A glycine, with no side chain to cover it, lies on the helical face of this ferredoxin from Eubacteriales, between two aspartates on neighboring turns. The binder is a nanobody modelled against that face and the strands nearby.

Target: MKTLAELAEIREKNKNKIALRHGLNNIRIVVGMGTCGIAAGARDVLGTFVDEINGTDLIETVTVTQSGCMGDCENEPVVQIIMPEKETVTYVHMNADKAKEVVSQHIKGGCPVAEYMKK

Starting nanobody: QVQLVESGGGLVQPGGSLRLSCAASGFTIDDYVMYWVRQAPGKGPEWLSHMLSFRPSGKYTDSVKGRFTISRDNAKNTLYLQMNSLKPDDTAVYYCVAVDLSNPLLSYWGQGTQVTVSS

Structure prediction before any mutation:
């Protein structure tokens, strides 16, 4: 039997849950959000990745992250794909349509989109 | 202190409607991606809908599209979910979730509000 104090403590601990996801196989999509990137459309790229991941099984295994300036203004919008035990892939001159293709071909299909990769 | 408080749940007959509210304090919802997530007994979480601050409308999973509408009132710092044409399968605890895309592994959850659809 739990006391009233113990029940109140359990309720208080669950009131504002903070979930930490640190998946062993988590895939990360990082969109550069410096001033140059935003002017070049980085918000639309970011939002497209969020939209494509949500409502699918990918939401449990893919994390969409914004970062500050990646120091590469001439190539913005810049996106990095980080997968466990694989080299980071950097995409440049990204837009919404290219983001959808990256989700389909690279995230779901495992095949980087060579055409968009930084040279 | 950060807090998300859901309200508006209850018992409703099939075909009925409910409006859920999520009042936020300690942070501005305008700076976060806001989600509605539900969890039915014995099932995993279902991420139903999200709304980005820089987009005019929300997105939905197929199971609720056309029946549910996400909206926000930034002046009241409150997120809403209008639920129409409710079905027994919509029975669940409904959570409001705030995600900072600069640190998406850390998210804030409300305590949830119970929605029961039964005749």
């Amino acid at each position: 039997m739990k006391t009233l104090a113990e029940l109140a403590e359990i309720r208080e601990k669950n009131k504002n849950k903070i979930a930490l996801r640190h998946g062993l196989n988590n895939i990360r999509i990082v969109v550069g959000m410096g001033t140059c990137g935003i002017a070049a459309g980085a918000r639309d790229v970011l939002g497209t990745f969020v939209d494509e991941i949500n409502g699918t099984d990918l939401i449990e295994t893919v994390t969409v992250t914004q970062s500050g300036c990646m120091g590469d203004c001439e190539n913005e919008p810049v996106v990095q794909i980080i997968m466990p035990e694989k080299e980071t892939v950097t995409y440049v001159h990204m837009n919404a349509d290219k983001a959808k293709e990256v989700v389909s071909q690279h995230i779901k299909g495992g095949c980087p989109v060579a055409e968009y990769m930084k040279k | 202190q950060v807090q998300l408080v859901e309200s508006g749940g209850g018992l409703v007959q099939p075909g009925g409607s409910l409006r859920l509210s999520c009042a936020a304090s300690g942070f501005t919802i305008d700076d976060y991606v806001m989600y509605w997530v539900r969890q039915a007994p014995g099932k995993g979480p279902e991420w139903l809908s999200h709304m980005l601050s820089f987009r005019p409308s929300g997105k939905y999973t197929d199971s609720v599209k056309g029946r549910f509408t996400i909206s926000r009132d930034n002046a009241k710092n409150t997120l809403y979910l209008q639920m129409n044409s409710l079905k027994p399968d919509d029975t669940a605890v409904y959570y409001c979730v705030a995600v900072d895309l600069s640190n998406p592994l850390l998210s804030y959850w409300g305590q949830g509000t119970q929605v029961t659809v039964s005749s």

Both the complexes and the binding outcomes described here are computed, with nothing measured. Residues are numbered sequentially along each chain, without an antibody numbering scheme. Each variant is compared with the parent, the best design so far, and mutations are always in the binder.

Say we engineer F54->L/S107->G into the binder, whose F54 (CDR2) rests on target R43, L46 and G47 and whose S107 (CDR3) makes a backbone hydrogen bond with target A19. Gain, loss, or no real change in predicted binding?

A predicted loss. Leucine reaches only target R43, glycine merely grazes the strand, and the binder's L105 loses its backbone bond to target R21. A flat ring may cover the helix's glycine better than leucine does, and the new glycine may loosen CDR3.

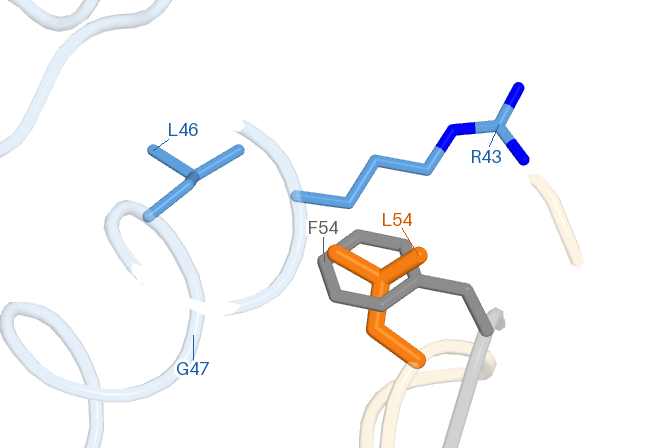
F54->L beside target R43, L46 and G47, with the old side chain gray, the new one orange and target residues blue. In every panel, a dashed line is a polar contact in that particular model; the discussion ignores those that don't recur across predictions.

Is predicted binding worse or better with L52->F/F54->M/R55->S? In CDR2, L52 touches target G47 and V50, F54 covers the same helix, and R55 forms salt bridges with target D44 and D51.

Much worse, by prediction. The model finds no reliable placement for this variant. Removing the salt bridges while reshaping two hydrophobic contacts probably disrupts too much of the grip on the helix.

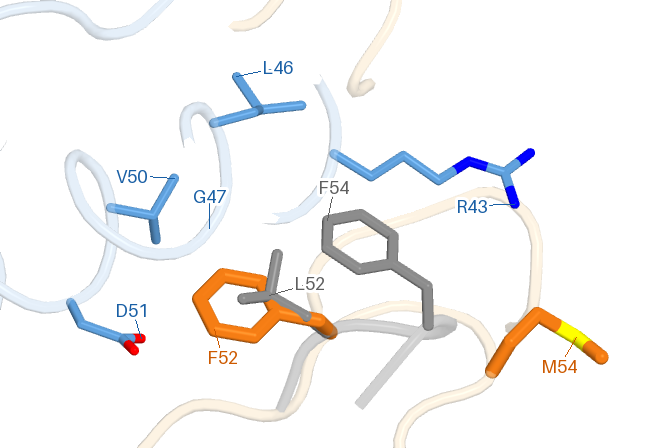
L52->F/F54->M laid onto the parent's pose, near target R43, L46, G47, V50 and D51.

Is R55->Y/P104->W expected to be deleterious to binding? The binder's R55 spans the two target aspartates, and its P104 in CDR3 lies against target T63 and T65.

Yes, strongly deleterious in the prediction, with no dependable complex. Tyrosine lacks arginine's charge and tryptophan may crowd the threonines, but either mutation could be responsible.

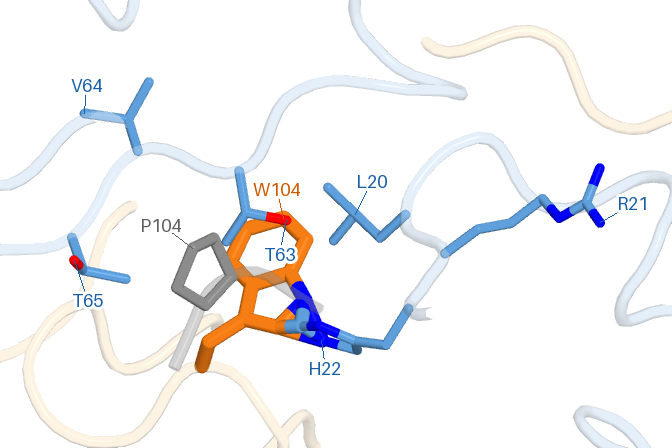
P104->W near target L20, R21, H22, T63, V64 and T65.

Does V33->L/L105->G make this a weaker binder in the model? Its V33 in CDR1 has no consistent partner, while its L105 in CDR3 bonds to target R21 backbone to backbone.

No, predicted binding is about unchanged, and the parent stays. L33 now reaches target V50, but the backbone bonds to target R21 and A19 disappear. The added packing may offset those losses.

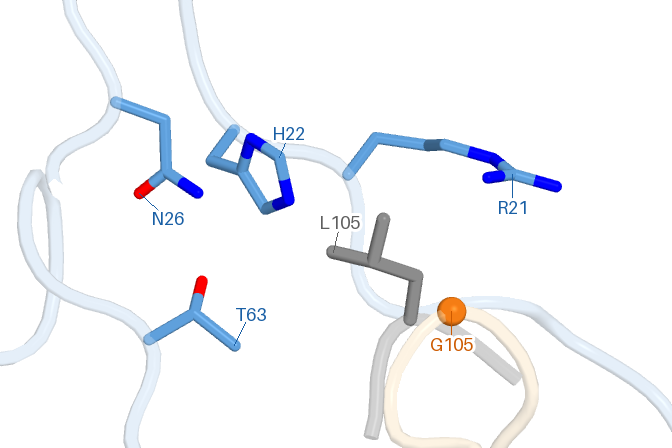
L105->G near target R21, H22, N26 and T63.

Would ordering Y35->H/R55->N/Y108->I be expected to give a better binder? The parent's Y35 (CDR1) leans on target N54, R55 pairs with the aspartates, and Y108 (CDR3) contacts target I18.

No, a worse one is predicted. Histidine scarcely reaches target N54, the other two new residues find no steady partner, and the binder shifts. Smaller side chains seem to loosen several parts of the interface together.

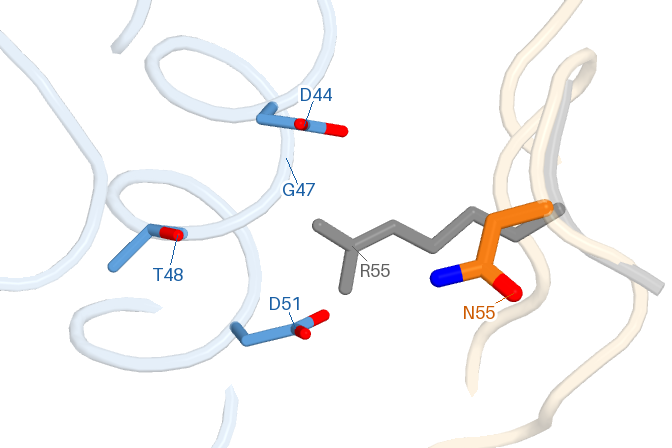
R55->N near target D44, G47, T48 and D51.

Say we introduce V99->I, at a CDR3 position that makes no steady contact with the target. Gain, loss, or no real change in predicted binding?

A predicted gain, and this variant becomes the parent. Isoleucine does not engage the target either, but the backbone of the binder's P104 gains a hydrogen bond to target R21. The extra methyl group may support the loop from within, though the contacts give little explanation.

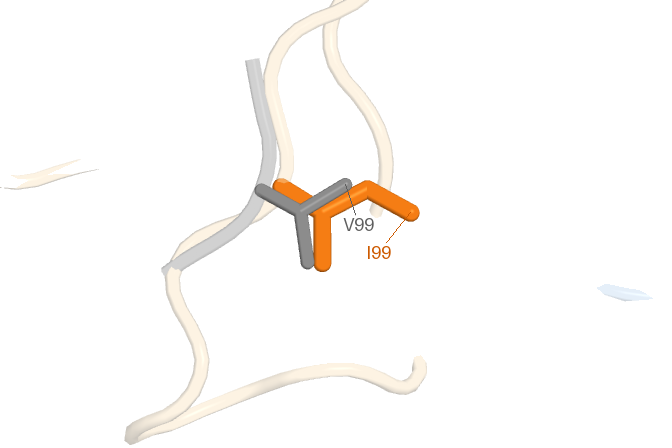
V99->I, with no target residue close enough to be drawn.

Is modelled binding worse or better with F54->L/L101->K? The binder's F54 covers the helix, while its L101 in CDR3 nestles against target L46, V50 and Q66 and pairs with the Q66 backbone.

Far worse in the model, which cannot place the variant with confidence. Leucine at 54 has already appeared in a milder loss, so a charged lysine in a largely hydrophobic patch is a plausible further cost.

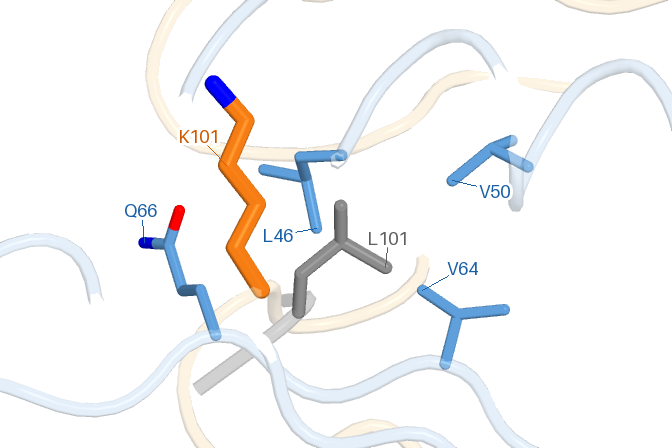
L101->K laid onto the parent's pose, near target L46, V50, V64 and Q66.

Is Y35->H/H50->K/S107->F predicted to be deleterious? The binder's Y35 hydrogen-bonds to target N54, its H50 (CDR2) to target D51 and N54, and its S107 to the backbone of target A19.

Yes, severely so in the prediction, and no trustworthy pose emerges. Both hydrogen-bond partners of target N54 are replaced, which may break a network that depends on exact geometry, although the phenylalanine could also contribute.

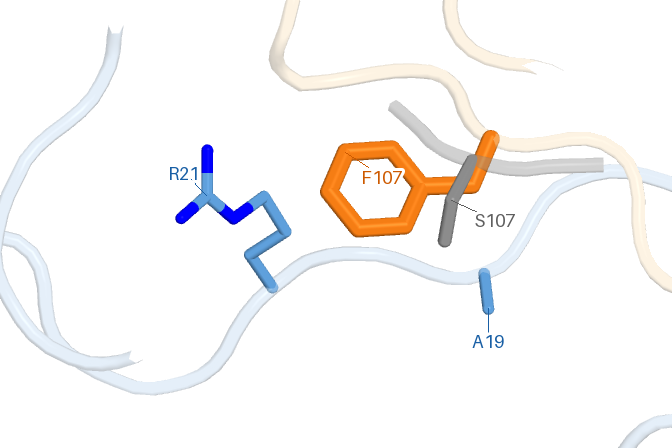
S107->F laid onto the parent's pose, near target A19 and R21.

Does L101->Y/S107->Y/Y108->W weaken predicted binding? In the parent's CDR3, L101 sits against target L46, V50 and Q66, S107 pairs with target A19, and Y108 touches target I18.

Yes, it is predicted to be much weaker. Y107 adds packing on target A19 and R21, and W108 keeps target I18. However, Y101 gives up target V50, and the binder's Y35 loses its bond to target N54. The added bulk may change how the binder sits on the helix.

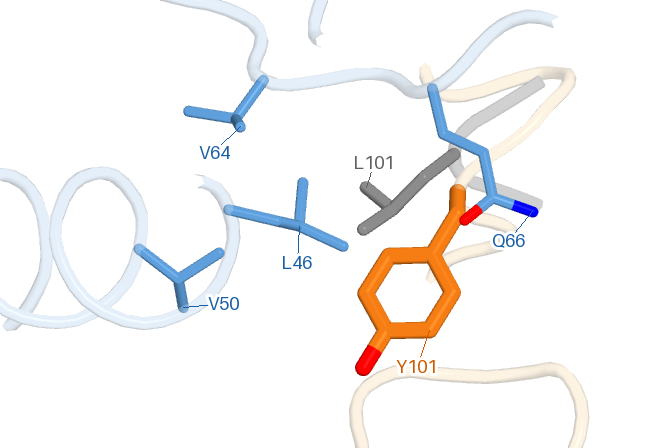
L101->Y near target L46, V50, V64 and Q66.

Should ordering R55->S/L105->I give a better binder, by prediction? The parent's R55 holds target D44 and D51, and its L105 has a backbone bond with target R21.

No, the model expects a worse binder. Isoleucine preserves the backbone bond, whereas serine has no lasting contact. The missing salt bridges are the likelier cause.

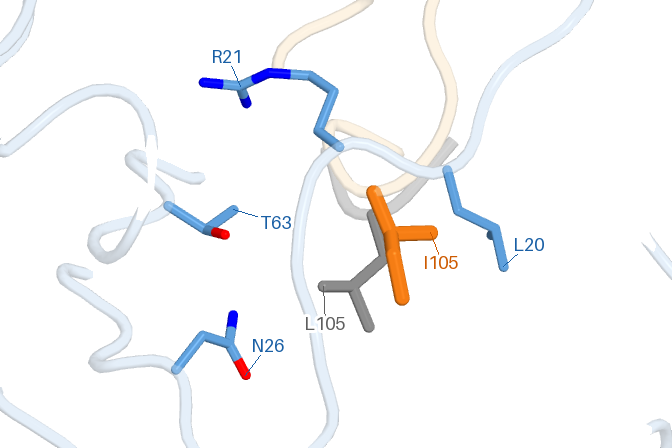
L105->I near target L20, R21, N26 and T63.

Say we build in H50->F/L101->I, where H50 hydrogen-bonds to target D51 and N54 and L101 contacts target L46, V50 and Q66. Gain, loss, or no real change in computed binding?

A large computed loss. Phenylalanine lies against target V50, D51 and N54 but cannot form histidine's hydrogen bonds. Isoleucine misses target V50, and the binder's R55 loses its salt bridge to target D44. Nonpolar packing appears to be a poor substitute at these polar residues, though the two mutations are not separated.

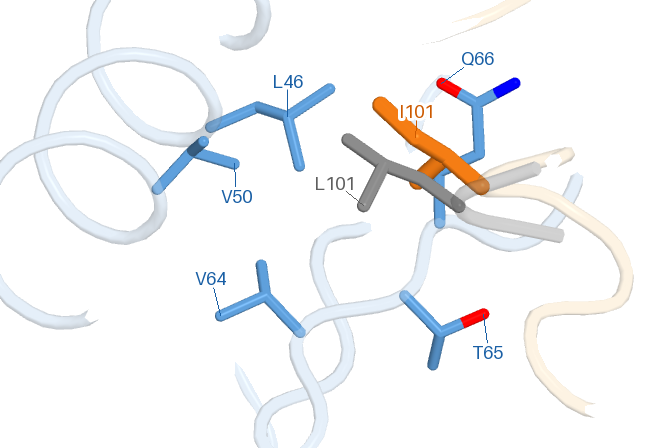
L101->I near target L46, V50, V64, T65 and Q66.

Is predicted binding worse or better with R55->Y/K59->H? Both CDR2 residues meet target D51, and R55 also reaches target D44.

Far worse, as predicted, with no convincing complex. Two positive charges give way to largely neutral rings, probably leaving the acidic helix face without suitable partners.

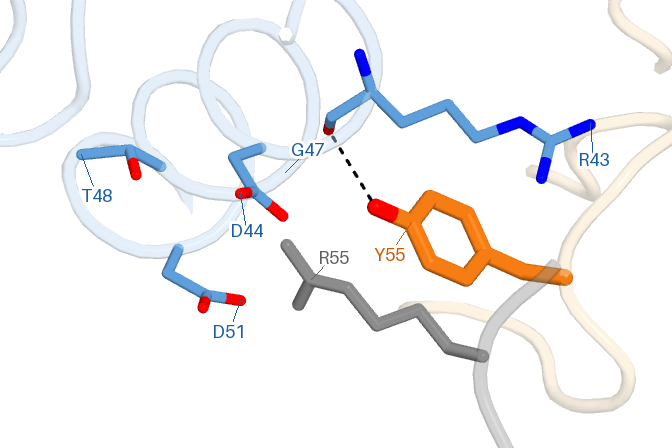
R55->Y near target R43, D44, G47, T48 and D51.

Is L101->F/Y108->S deleterious in the model? The binder's L101 occupies the patch formed by target L46, V50 and Q66, and its Y108 rests on target I18.

Yes, highly deleterious by prediction. Phenylalanine keeps all of leucine's partners, but serine lets go of target I18, and the binder's Y35 separates from target N54. The larger ring may lever the binder away, or the lost tyrosine may matter more.

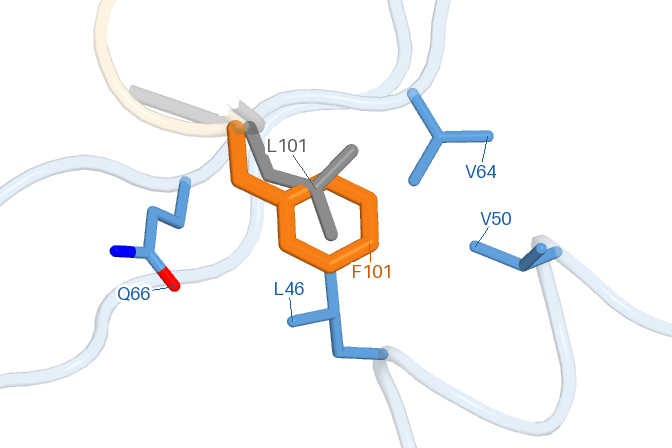
L101->F near target L46, V50, V64 and Q66.

Does L105->D/L106->Y make for a weaker predicted binder? In CDR3, L105 holds target R21 through its backbone, and L106 lies on target I18 and L20.

No, a stronger one is predicted, and it becomes the parent. D105 keeps the backbone bond and adds a salt bridge to target R28, while Y106 retains both hydrophobic contacts. The new charge pair is a likely reason, though tyrosine may help too.

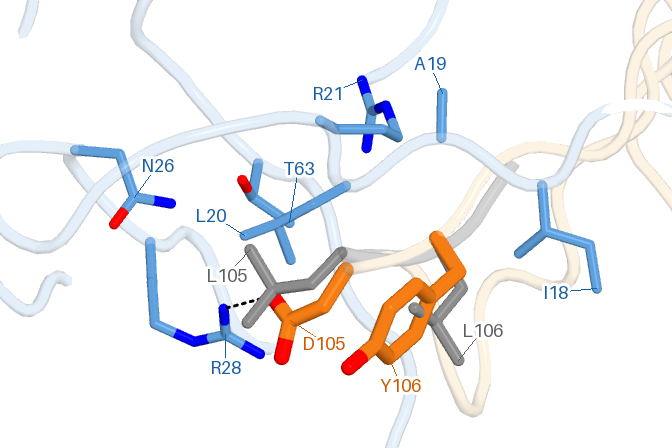
L105->D/L106->Y near target I18, A19, L20, R21 and R28.

Would ordering I29->S/S102->E/P104->A be expected to improve on the parent? Its I29 (CDR1) has no steady target contact, S102 hydrogen-bonds to target Q66, and P104 touches target T63 and T65 and bonds to target R21.

Yes, a better binder is predicted, and all three mutations carry forward. S29 remains out of contact, E102 rests against target Q66, and A104 keeps only target T65. Elsewhere, the binder's D31 gains a salt bridge with target R43 and its Y35 reaches target I59. The benefit may therefore be indirect, and no one mutation can be credited.

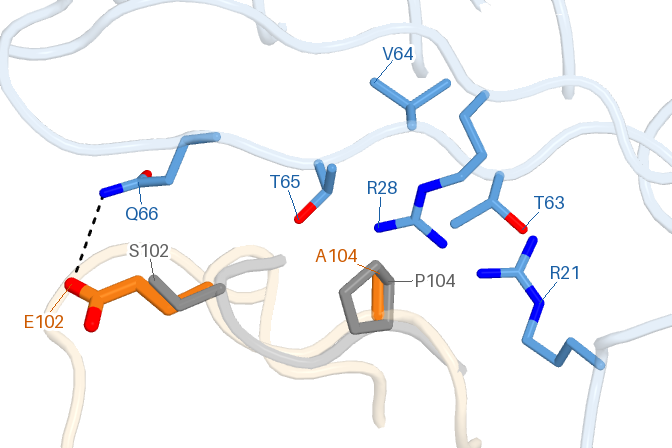
S102->E/P104->A near target R21, R28, T63, T65 and Q66.

Say we engineer in R55->L/Y106->R/S107->T. The parent's R55 bridges the aspartates, Y106 covers target I18, A19 and L20, and S107 now only brushes that strand. Gain, loss, or no real change in predicted binding?

A predicted loss. Threonine restores the backbone bond with target A19, and the binder's K59 gains a salt bridge to target D51, but L55 and R106 hardly reach the target. A hydrophobic group facing acids and a charge facing a hydrophobic strand both look mismatched.

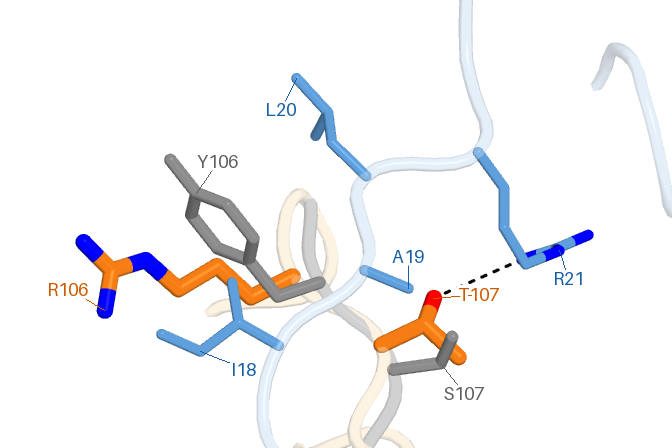
Y106->R/S107->T near target I18, A19, L20 and R21.

Is modelled binding worse or better with L101->V? The parent's leucine touches target L46 and V50, while its backbone bonds to target T65 and Q66.

Worse, in the model. Valine keeps the backbone bonds and target L46 but trades target V50 for Q66, and the binder's Y35 loses its bond to target N54. This single mutation suggests that leucine's shape matters, with valine too short to span the patch.

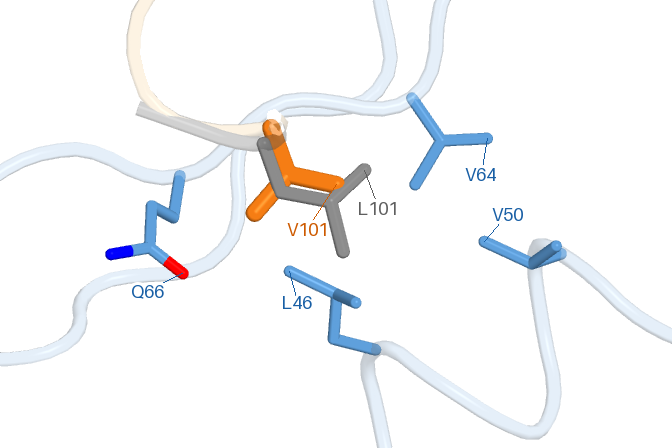
L101->V near target L46, V50, V64 and Q66.

Is L101->V/S107->Y expected to be deleterious? The parent's L101 spans target L46 and V50, and its S107 lightly touches target K17, I18 and A19.

Yes, it is predicted to be deleterious. Tyrosine adds a backbone bond with target I18 and packing on target L20, but valine again misses target V50. The new strand contacts apparently do not make up for it.

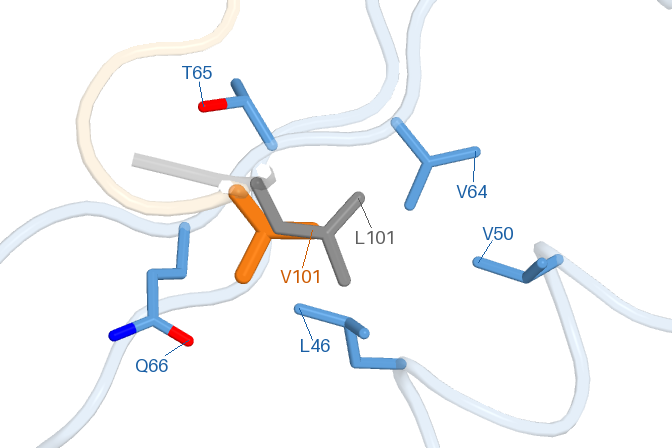
L101->V near target L46, V50, V64, T65 and Q66.

Does H50->N/A104->E/S107->F weaken computed binding? The parent's H50 bonds to target D51 and N54, A104 touches target T65, and S107 skims the strand around target I18.

Yes, the computed binding is far weaker. N50 and E104 keep their predecessors' contacts, and F107 adds contacts with target A19 and R21. The binder's Y35 loses its bond to target N54 and its L101 leaves target V50, but the contacts do not fully explain so large a drop.

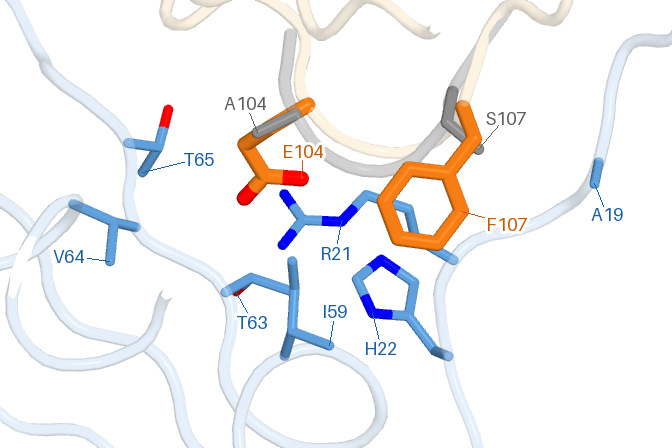
A104->E/S107->F near target A19, R21, H22, T63 and T65.

The best design overall carries I29->S/V99->I/S102->E/P104->A/L105->D/L106->Y. It is predicted to bind far better than the starting nanobody, with a confidently modelled interface.

Final nanobody: QVQLVESGGGLVQPGGSLRLSCAASGFTSDDYVMYWVRQAPGKGPEWLSHMLSFRPSGKYTDSVKGRFTISRDNAKNTLYLQMNSLKPDDTAVYYCVAIDLENADYSYWGQGTQVTVSS

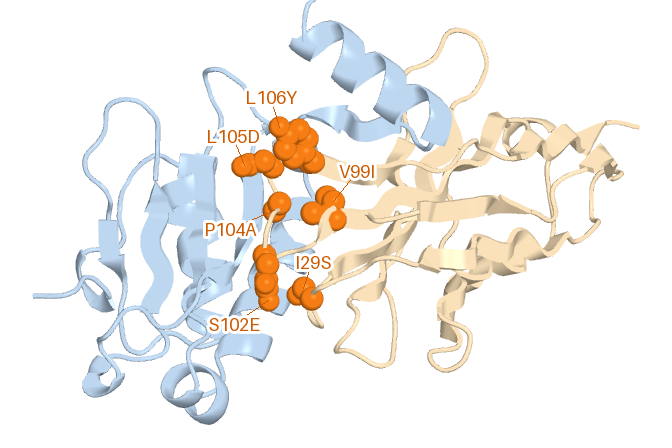
The final complex, with the target pale blue, the binder pale orange and the side chains that differ from the start as orange spheres.

On the target's helix, the predictions favor arginine at binder position 55 to pair with target D44 and D51, lysine at 59 nearby, and tyrosine at 35 and histidine at 50 to hydrogen-bond with target N54. Every variant replacing R55 fares worse, though always alongside other mutations. The hydrophobic surface of target L46, G47 and V50 appears to suit the binder's L52, F54 and especially L101, whose backbone also pairs with target Q66.

Around that center, the predictions favor acidic residues at binder positions 31 and 105, facing target R43 and R28, a large hydrophobic or aromatic residue at 106 over target I18 and L20, and isoleucine at 99 behind the interface. They weigh against stripping positive charge from CDR2, replacing leucine at 101, and putting charges on the hydrophobic patches. Aromatic residues at 107 add contacts yet appear only in variants predicted to bind worse, so extra contacts along the strand seem to be no substitute for the fit on the helix.